# Variations on a nanobody against a SnoaL-like protein

Our target is a SnoaL-like domain-containing protein: MASALPKPIAAYVEANAQLDVDGMLKPFAADAVLSDNGKRHEGHAELRTLFEDEVIAVKAIFTPDAVRHEDGQVVVEGPAHGDFKGSPIRFTYRFTLENDAIKALEITL

Our starting binder is this nanobody, numbered sequentially along its chain: QLQLVESGGGLVQAGGSMRLSCAASGTIINYNMGWHRQAPGKQRELVARIDILGTTYDDSVKGRFTISRDNTKNTVYLQMNSLKVEDTAVYYCAAGSQSLFQPLDDGPDYWGQGTQVTVSS

Every structure and outcome that follows is a computational prediction, untested by experiment.

## Gln102Phe + Pro103Phe

We begin in the binder's CDR3 loop, where Gln102 rests on target Lys85, their backbones hydrogen-bonded, and Pro103 touches target Val58. Both become phenylalanine.

This mutant is predicted to bind worse, so the starting sequence remains our working design. No reliable pose emerges to explain the loss, and we cannot blame either swap alone.

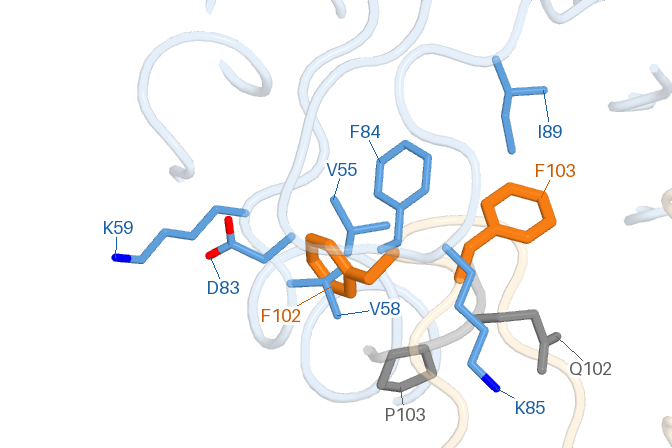
Gln102Phe + Pro103Phe laid onto the earlier pose near target Val58 and Lys85, with old side chains gray, new ones orange and target residues blue. Only one of the repeated predictions is pictured each time, with dashes for its possible hydrogen bonds; the text goes by what most predictions agree on, which may be fewer bonds.

## Gln102Ser + Leu104Lys

Now Gln102, against target Lys85, becomes serine. Nearby Leu104, which lies along the target loop of Asp83, Phe84 and Lys85, becomes lysine.

The pair is expected to reduce affinity, and we leave it behind. The modelled complex is again too uncertain to show why.

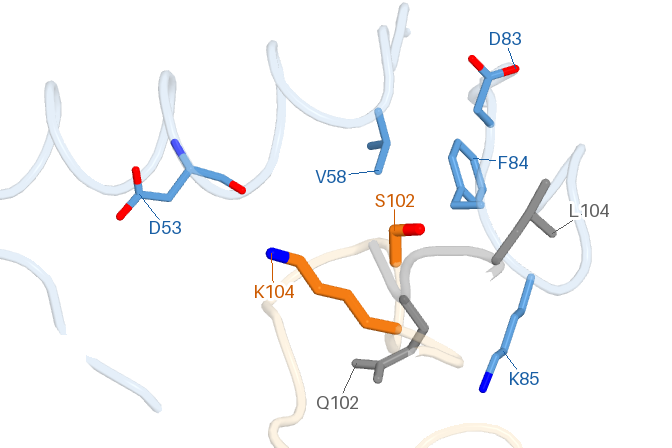
Gln102Ser + Leu104Lys laid onto the earlier pose beside target Asp83, Phe84 and Lys85.

## Ser99Lys + Leu100Ile

Also in CDR3, Ser99 becomes lysine and Leu100 becomes isoleucine. Both original residues touch Glu54 on a target helix. Leu100 also hydrogen-bonds to it through the binder backbone and contacts target Asp36 and Ile107.

This mutant is expected to be a much stronger binder, and it becomes the working design. Lys99 still lies against Glu54, where a positive charge plausibly suits the acid. Ile100 keeps the backbone bond, Asp36 and Ile107, but trades packing against Glu54 for target Leu50. Its branching may fit that hydrophobic surface better, though we cannot divide the credit.

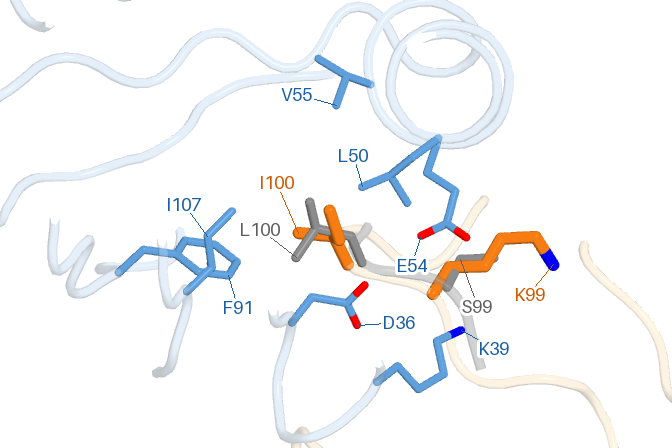
Ser99Lys + Leu100Ile among target Asp36, Leu50, Glu54 and Ile107.

## Asn30Pro + Phe101Leu

In CDR1, Asn30 touches target Lys39 and becomes proline. In CDR3, leucine replaces Phe101, which sits in a hydrophobic pocket of target Val55, Val58, Ala60, Ala80, Phe84 and Phe91.

The combination is predicted to be strongly deleterious, so we drop it. The pose shifts: Pro30 has no stable partner, and Leu101 leaves the pocket for target Ile107 and a backbone bond to Glu54. Binder residues 52, 53 and 100 lose contacts too. Vacating the pocket is a likely cause, although proline may contribute.

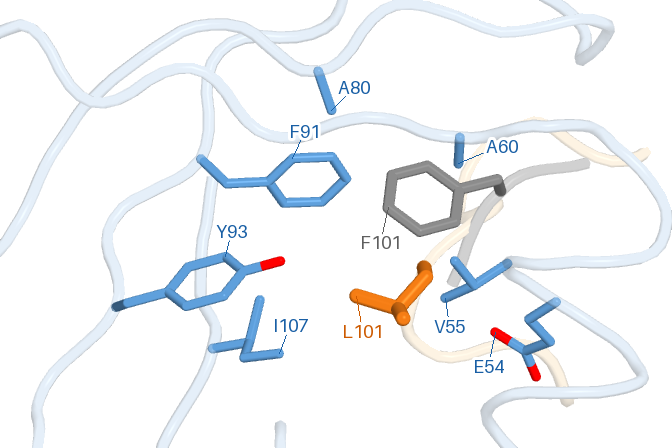
Phe101Leu with target Glu54, Val55, Phe91 and Ile107.

## Ile52Arg

Let's move to CDR2, where Ile52 touches target Asn37 and Leu109, and put in arginine.

This swap is expected to enhance affinity, and we carry it forward. Arg52 keeps Leu109 and forms a salt bridge with target Asp36, while binder Gln98 gains a hydrogen bond to target Asn37. Arginine probably suits this spot because its long stem can pack while its charged tip reaches the acid.

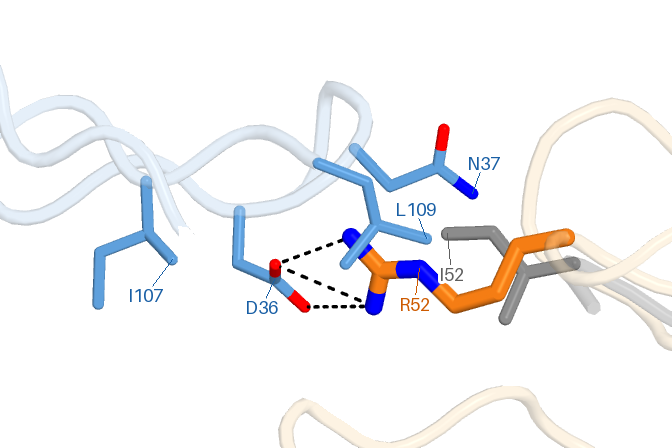
Ile52Arg near target Asp36, Asn37 and Leu109.

## Asp51Tyr + Ile100Leu

Next door, binder Asp51 only grazes target Lys85, and it becomes tyrosine. Ile100, nestled against target Asp36, Leu50 and Ile107, returns to leucine.

The mutant is predicted to bind far worse, and the working design stands. Tyr51 makes no lasting contact, Leu100 loses Leu50, and the bond from binder Gln98 to target Asn37 disappears. Those losses may outweigh some new packing by binder Arg52 and Leu53. This fits a preference for isoleucine over leucine at 100, without isolating it.

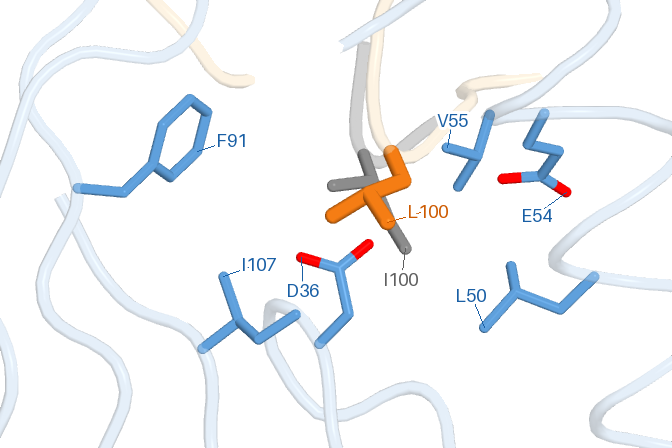
Ile100Leu beside target Asp36, Leu50 and Ile107.

## Pro103Phe + Leu104Asn

Back in CDR3, Pro103 meets target Val58, and Leu104 meets target Phe84 and Lys85. They become phenylalanine and asparagine, respectively.

Together they are expected to reduce affinity sharply, so neither stays. Phe103 lands on target Ile89, and Asn104 only brushes Lys85. Despite new contacts elsewhere, binder Gln102 loses its backbone bond to Lys85, and binder Asn30 loses target Lys39. The likely problem is a disturbed fit along the target loop, rather than either side chain in itself.

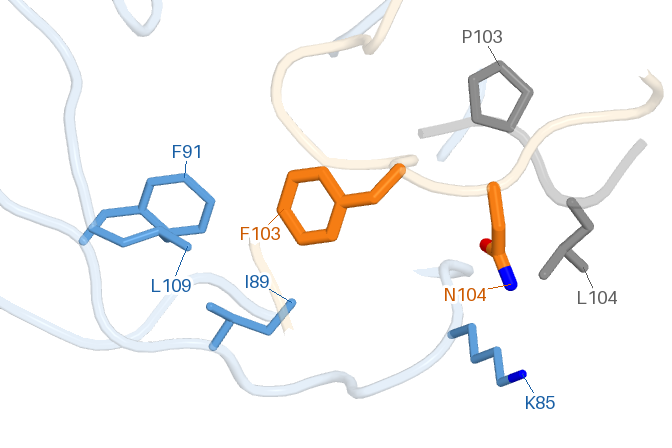
Pro103Phe + Leu104Asn near target Lys85 and Ile89, with the old binder laid onto the new pose.

## Gly96Glu + Ser97Lys

Near the start of CDR3, neither Gly96 nor Ser97 has a consistent partner on the target. They become glutamate and lysine.

The pair is predicted to be beneficial and joins the working design. Glu96 forms a salt bridge with target Lys85, which also gains packing from binder Gln102 and a backbone hydrogen bond from binder Asp106. Lys97 still has no regular contact. The new charge pair is the natural explanation, but Lys97 could help indirectly.

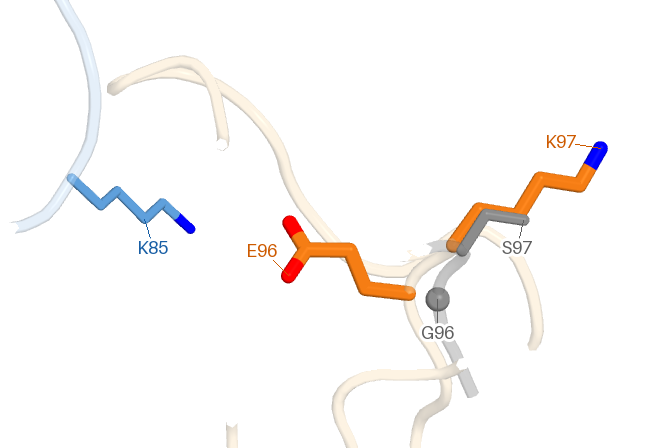
Gly96Glu + Ser97Lys with target Lys85.

## Ile100Glu + Phe101Met

Here glutamate replaces Ile100, which touches target Asp36, Leu50 and Ile107. Methionine replaces Phe101 in the hydrophobic pocket.

We expect a much weaker binder, and we keep the working design. Without a trustworthy pose, we can only reason from chemistry: glutamate may be repelled by target Asp36 and Glu54, and neither position now offers the pocket a ring.

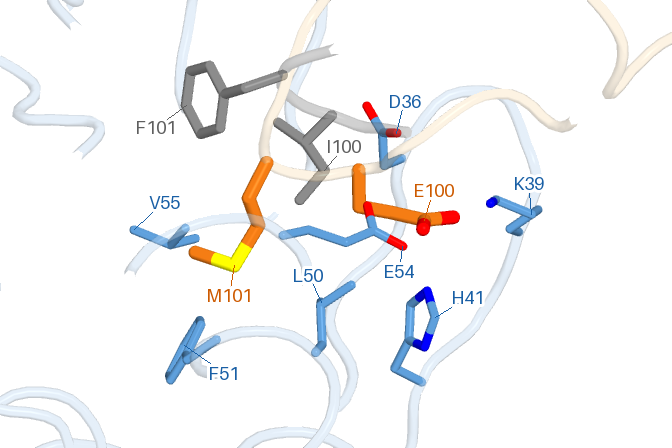
Ile100Glu + Phe101Met laid onto the earlier pose near target Asp36, Leu50, Glu54 and Val55.

## Lys99Gly

Binder Lys99 leans on target Glu54. Swapping it for glycine removes the side chain altogether.

That is predicted to be deleterious, so lysine stays. Gly99 merely skims target Asp36, Lys39 and Glu54. Because this swap comes alone, it suggests that lysine contributes, perhaps through packing and charge, or by making the loop less floppy than glycine does.

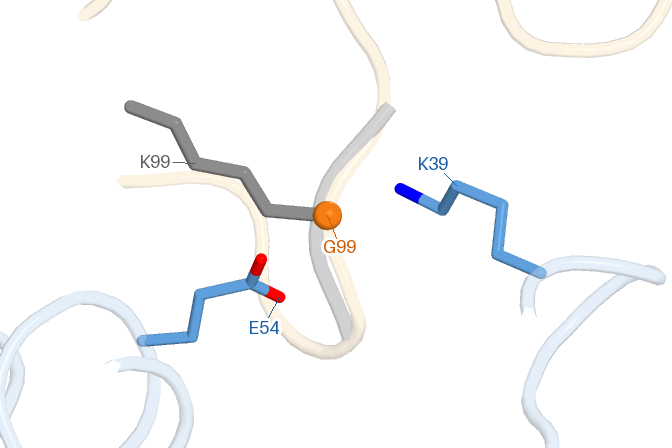
Lys99Gly beside target Lys39 and Glu54.

## Leu104Arg

Consider Leu104 on its own. It lies across target Asp83, Phe84 and Lys85, and here it becomes arginine.

The swap is predicted to be neutral, and we retain leucine. Arg104 keeps only Phe84. Its long stem may substitute adequately for leucine, and positive charge here seems tolerable.

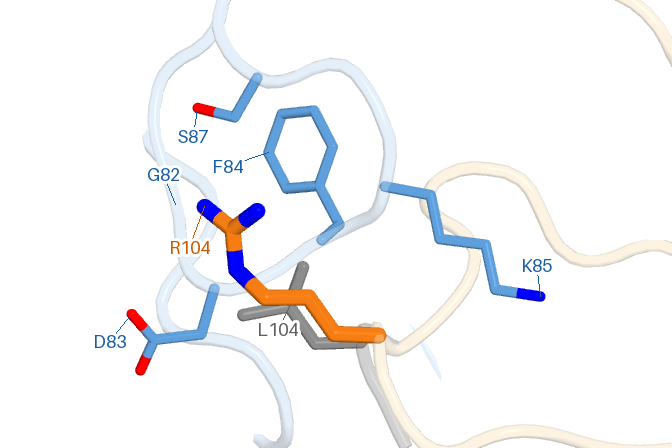
Leu104Arg near target Asp83, Phe84 and Lys85.

## Leu104Phe

The same leucine, on the same target loop, now becomes phenylalanine.

Predicted affinity is about the same, so leucine stays again. Phe104 covers target Asp83, Phe84 and Lys85, while binder Asp106 loses its backbone bond to Lys85. There seems to be room for a ring, but no net reward.

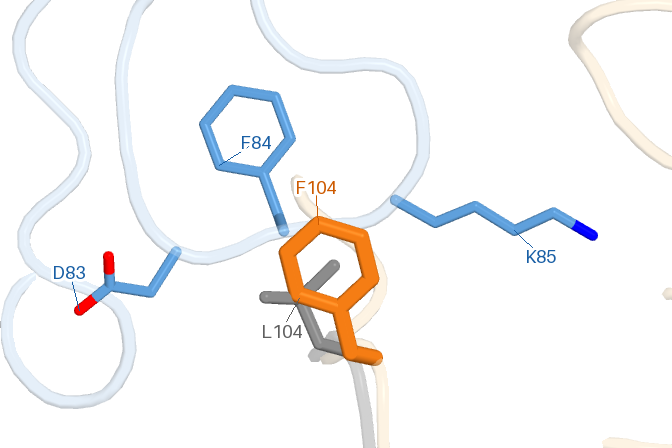
Leu104Phe beside target Asp83, Phe84 and Lys85.

## Leu53Ile + Asp106Glu

In CDR2, Leu53 touches target Ile89 and becomes isoleucine. In CDR3, Asp106, whose backbone bonds to target Lys85, becomes glutamate.

This mutant is expected to bind about equally well and is not carried forward. Ile53 keeps Ile89, Glu106 hardly reaches Lys85, and binder Arg49 now rests against that lysine. The backbone bond from position 106 appears dispensable.

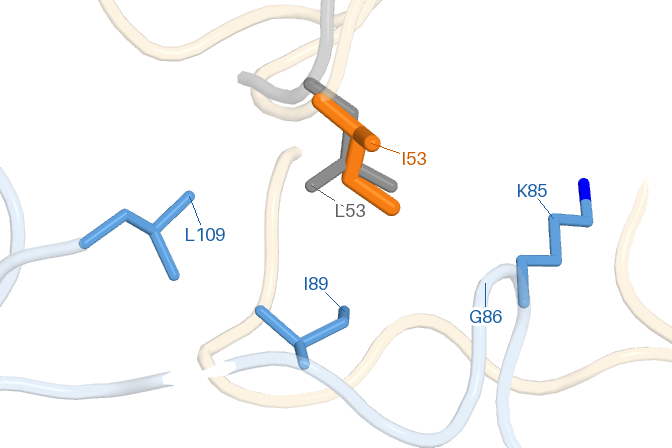
Leu53Ile near target Lys85, Ile89 and Leu109.

## Leu53Val + Phe101Asn

This time Leu53, against target Ile89, becomes valine, while Phe101 in the pocket becomes asparagine.

The result is predicted to bind far worse, and we discard it. No dependable pose is available. A small polar amide probably suits the oily pocket poorly, though valine may share the blame.

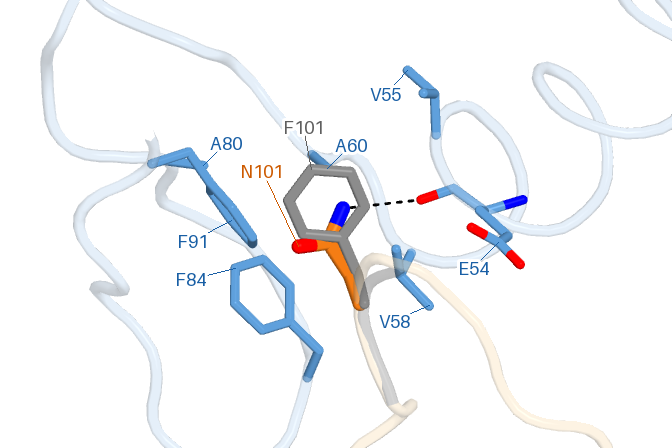
Phe101Asn with target Val55, Val58, Phe84 and Phe91.

## Ile100Phe + Phe101Val

Now Ile100, beside target Asp36, Leu50 and Ile107, becomes phenylalanine, and the pocket residue Phe101 becomes valine.

The combination is predicted to be neutral, leaving the working design unchanged. Val101 retains only target Phe84 and Phe91, but Phe100, while giving up Leu50, reaches the pocket residues Val55 and Phe91. Elsewhere, binder Leu104 gains a backbone bond with target Asp83, and binder Asn30 loses its bond to target Asn37. The neighbors appear to compensate for one another, with the ring supplied from next door.

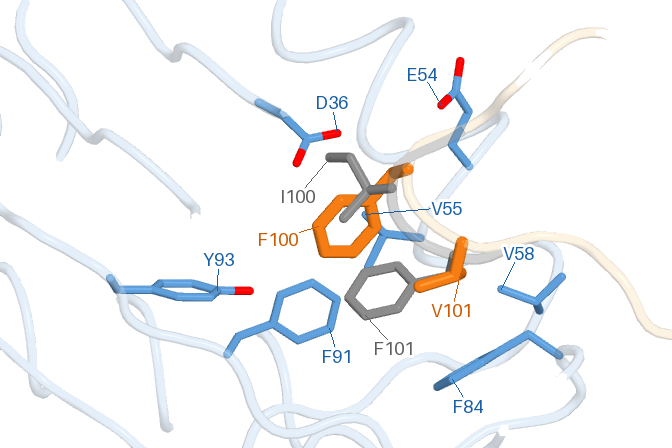
Ile100Phe + Phe101Val among target Asp36, Val55, Phe84 and Phe91.

## Gln102Met

We return to Gln102, which lies against target Lys85 and pairs with its backbone, and swap it for methionine.

This is expected to reduce affinity, so glutamine remains. Met102 preserves both interactions, which means the contacts do not explain the loss. The polar amide may simply suit these charged surroundings better.

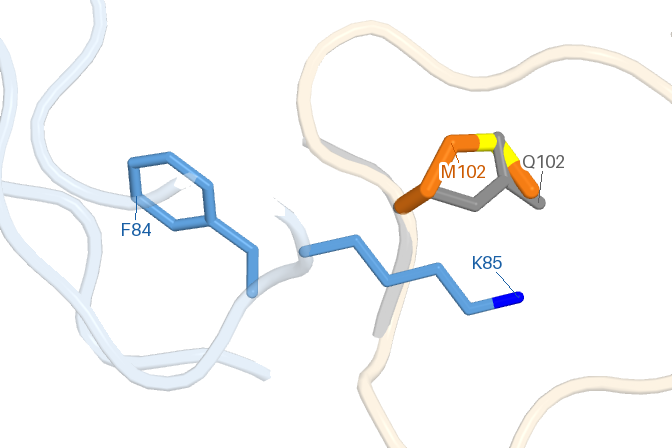
Gln102Met beside target Phe84 and Lys85.

## Pro103Tyr

Binder Pro103, resting on target Val58, becomes tyrosine.

The effect is predicted to be neutral, and we keep proline. Tyr103 retains Val58, adds target Asp53 and Ala57, and hydrogen-bonds to the backbone of Asp53. Those gains may be offset by losing proline's rigidity. Evidently an aromatic residue can fit here, so bulk alone is unlikely to explain the Pro103Phe mutants.

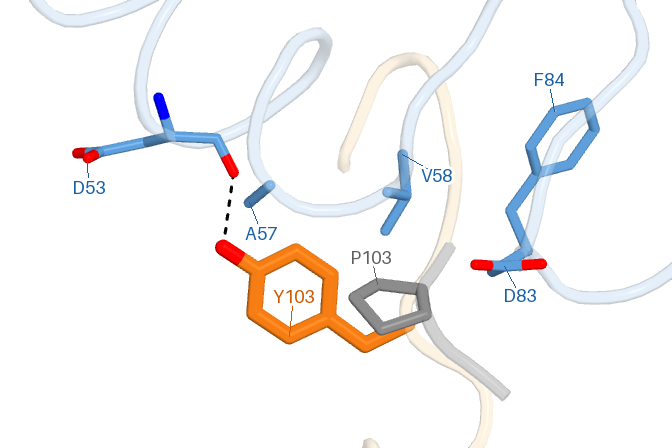
Pro103Tyr near target Asp53, Ala57 and Val58.

## Ile52Arg + Gly96Glu + Ser97Lys + Ser99Lys + Leu100Ile

These swaps make up the best design of the series, which is predicted to bind far better than the start.

Here is its sequence: QLQLVESGGGLVQAGGSMRLSCAASGTIINYNMGWHRQAPGKQRELVARIDRLGTTYDDSVKGRFTISRDNTKNTVYLQMNSLKVEDTAVYYCAAEKQKIFQPLDDGPDYWGQGTQVTVSS

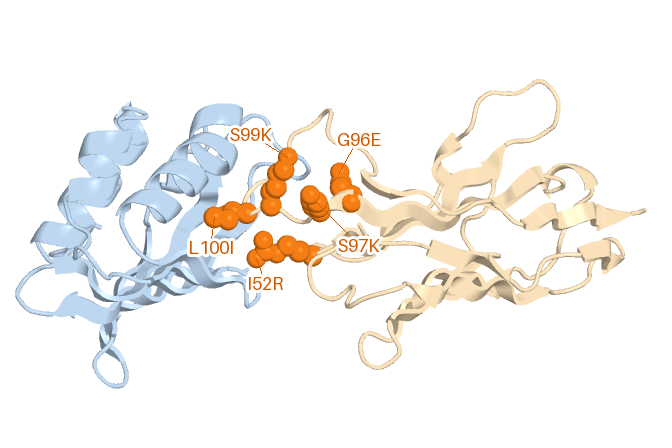
The whole final complex, with the target pale blue, the binder pale orange and side chains that differ from the start as orange spheres.

So what does this target want? The predictions favor a hydrophobic center in CDR3, with binder Phe101 in the pocket around target Val55, Phe84 and Phe91, and binder Ile100 against target Leu50 and Ile107. Phenylalanine at 100 with valine at 101 serves about as well.

Around that center, they favor complementary charges: binder Arg52 for target Asp36, binder Lys99 beside target Glu54, and probably binder Glu96 for target Lys85. Glutamine is preferred at binder position 102, where the backbones pair. Binder positions 53, 103, 104 and 106 accept some substitutions without predicted gain.

The predictions argue against glycine at 99 and methionine at 102. From paired swaps, they also caution against leaving the pocket without a ring, placing an acid at 100, or disturbing the backbone pairing with target Lys85.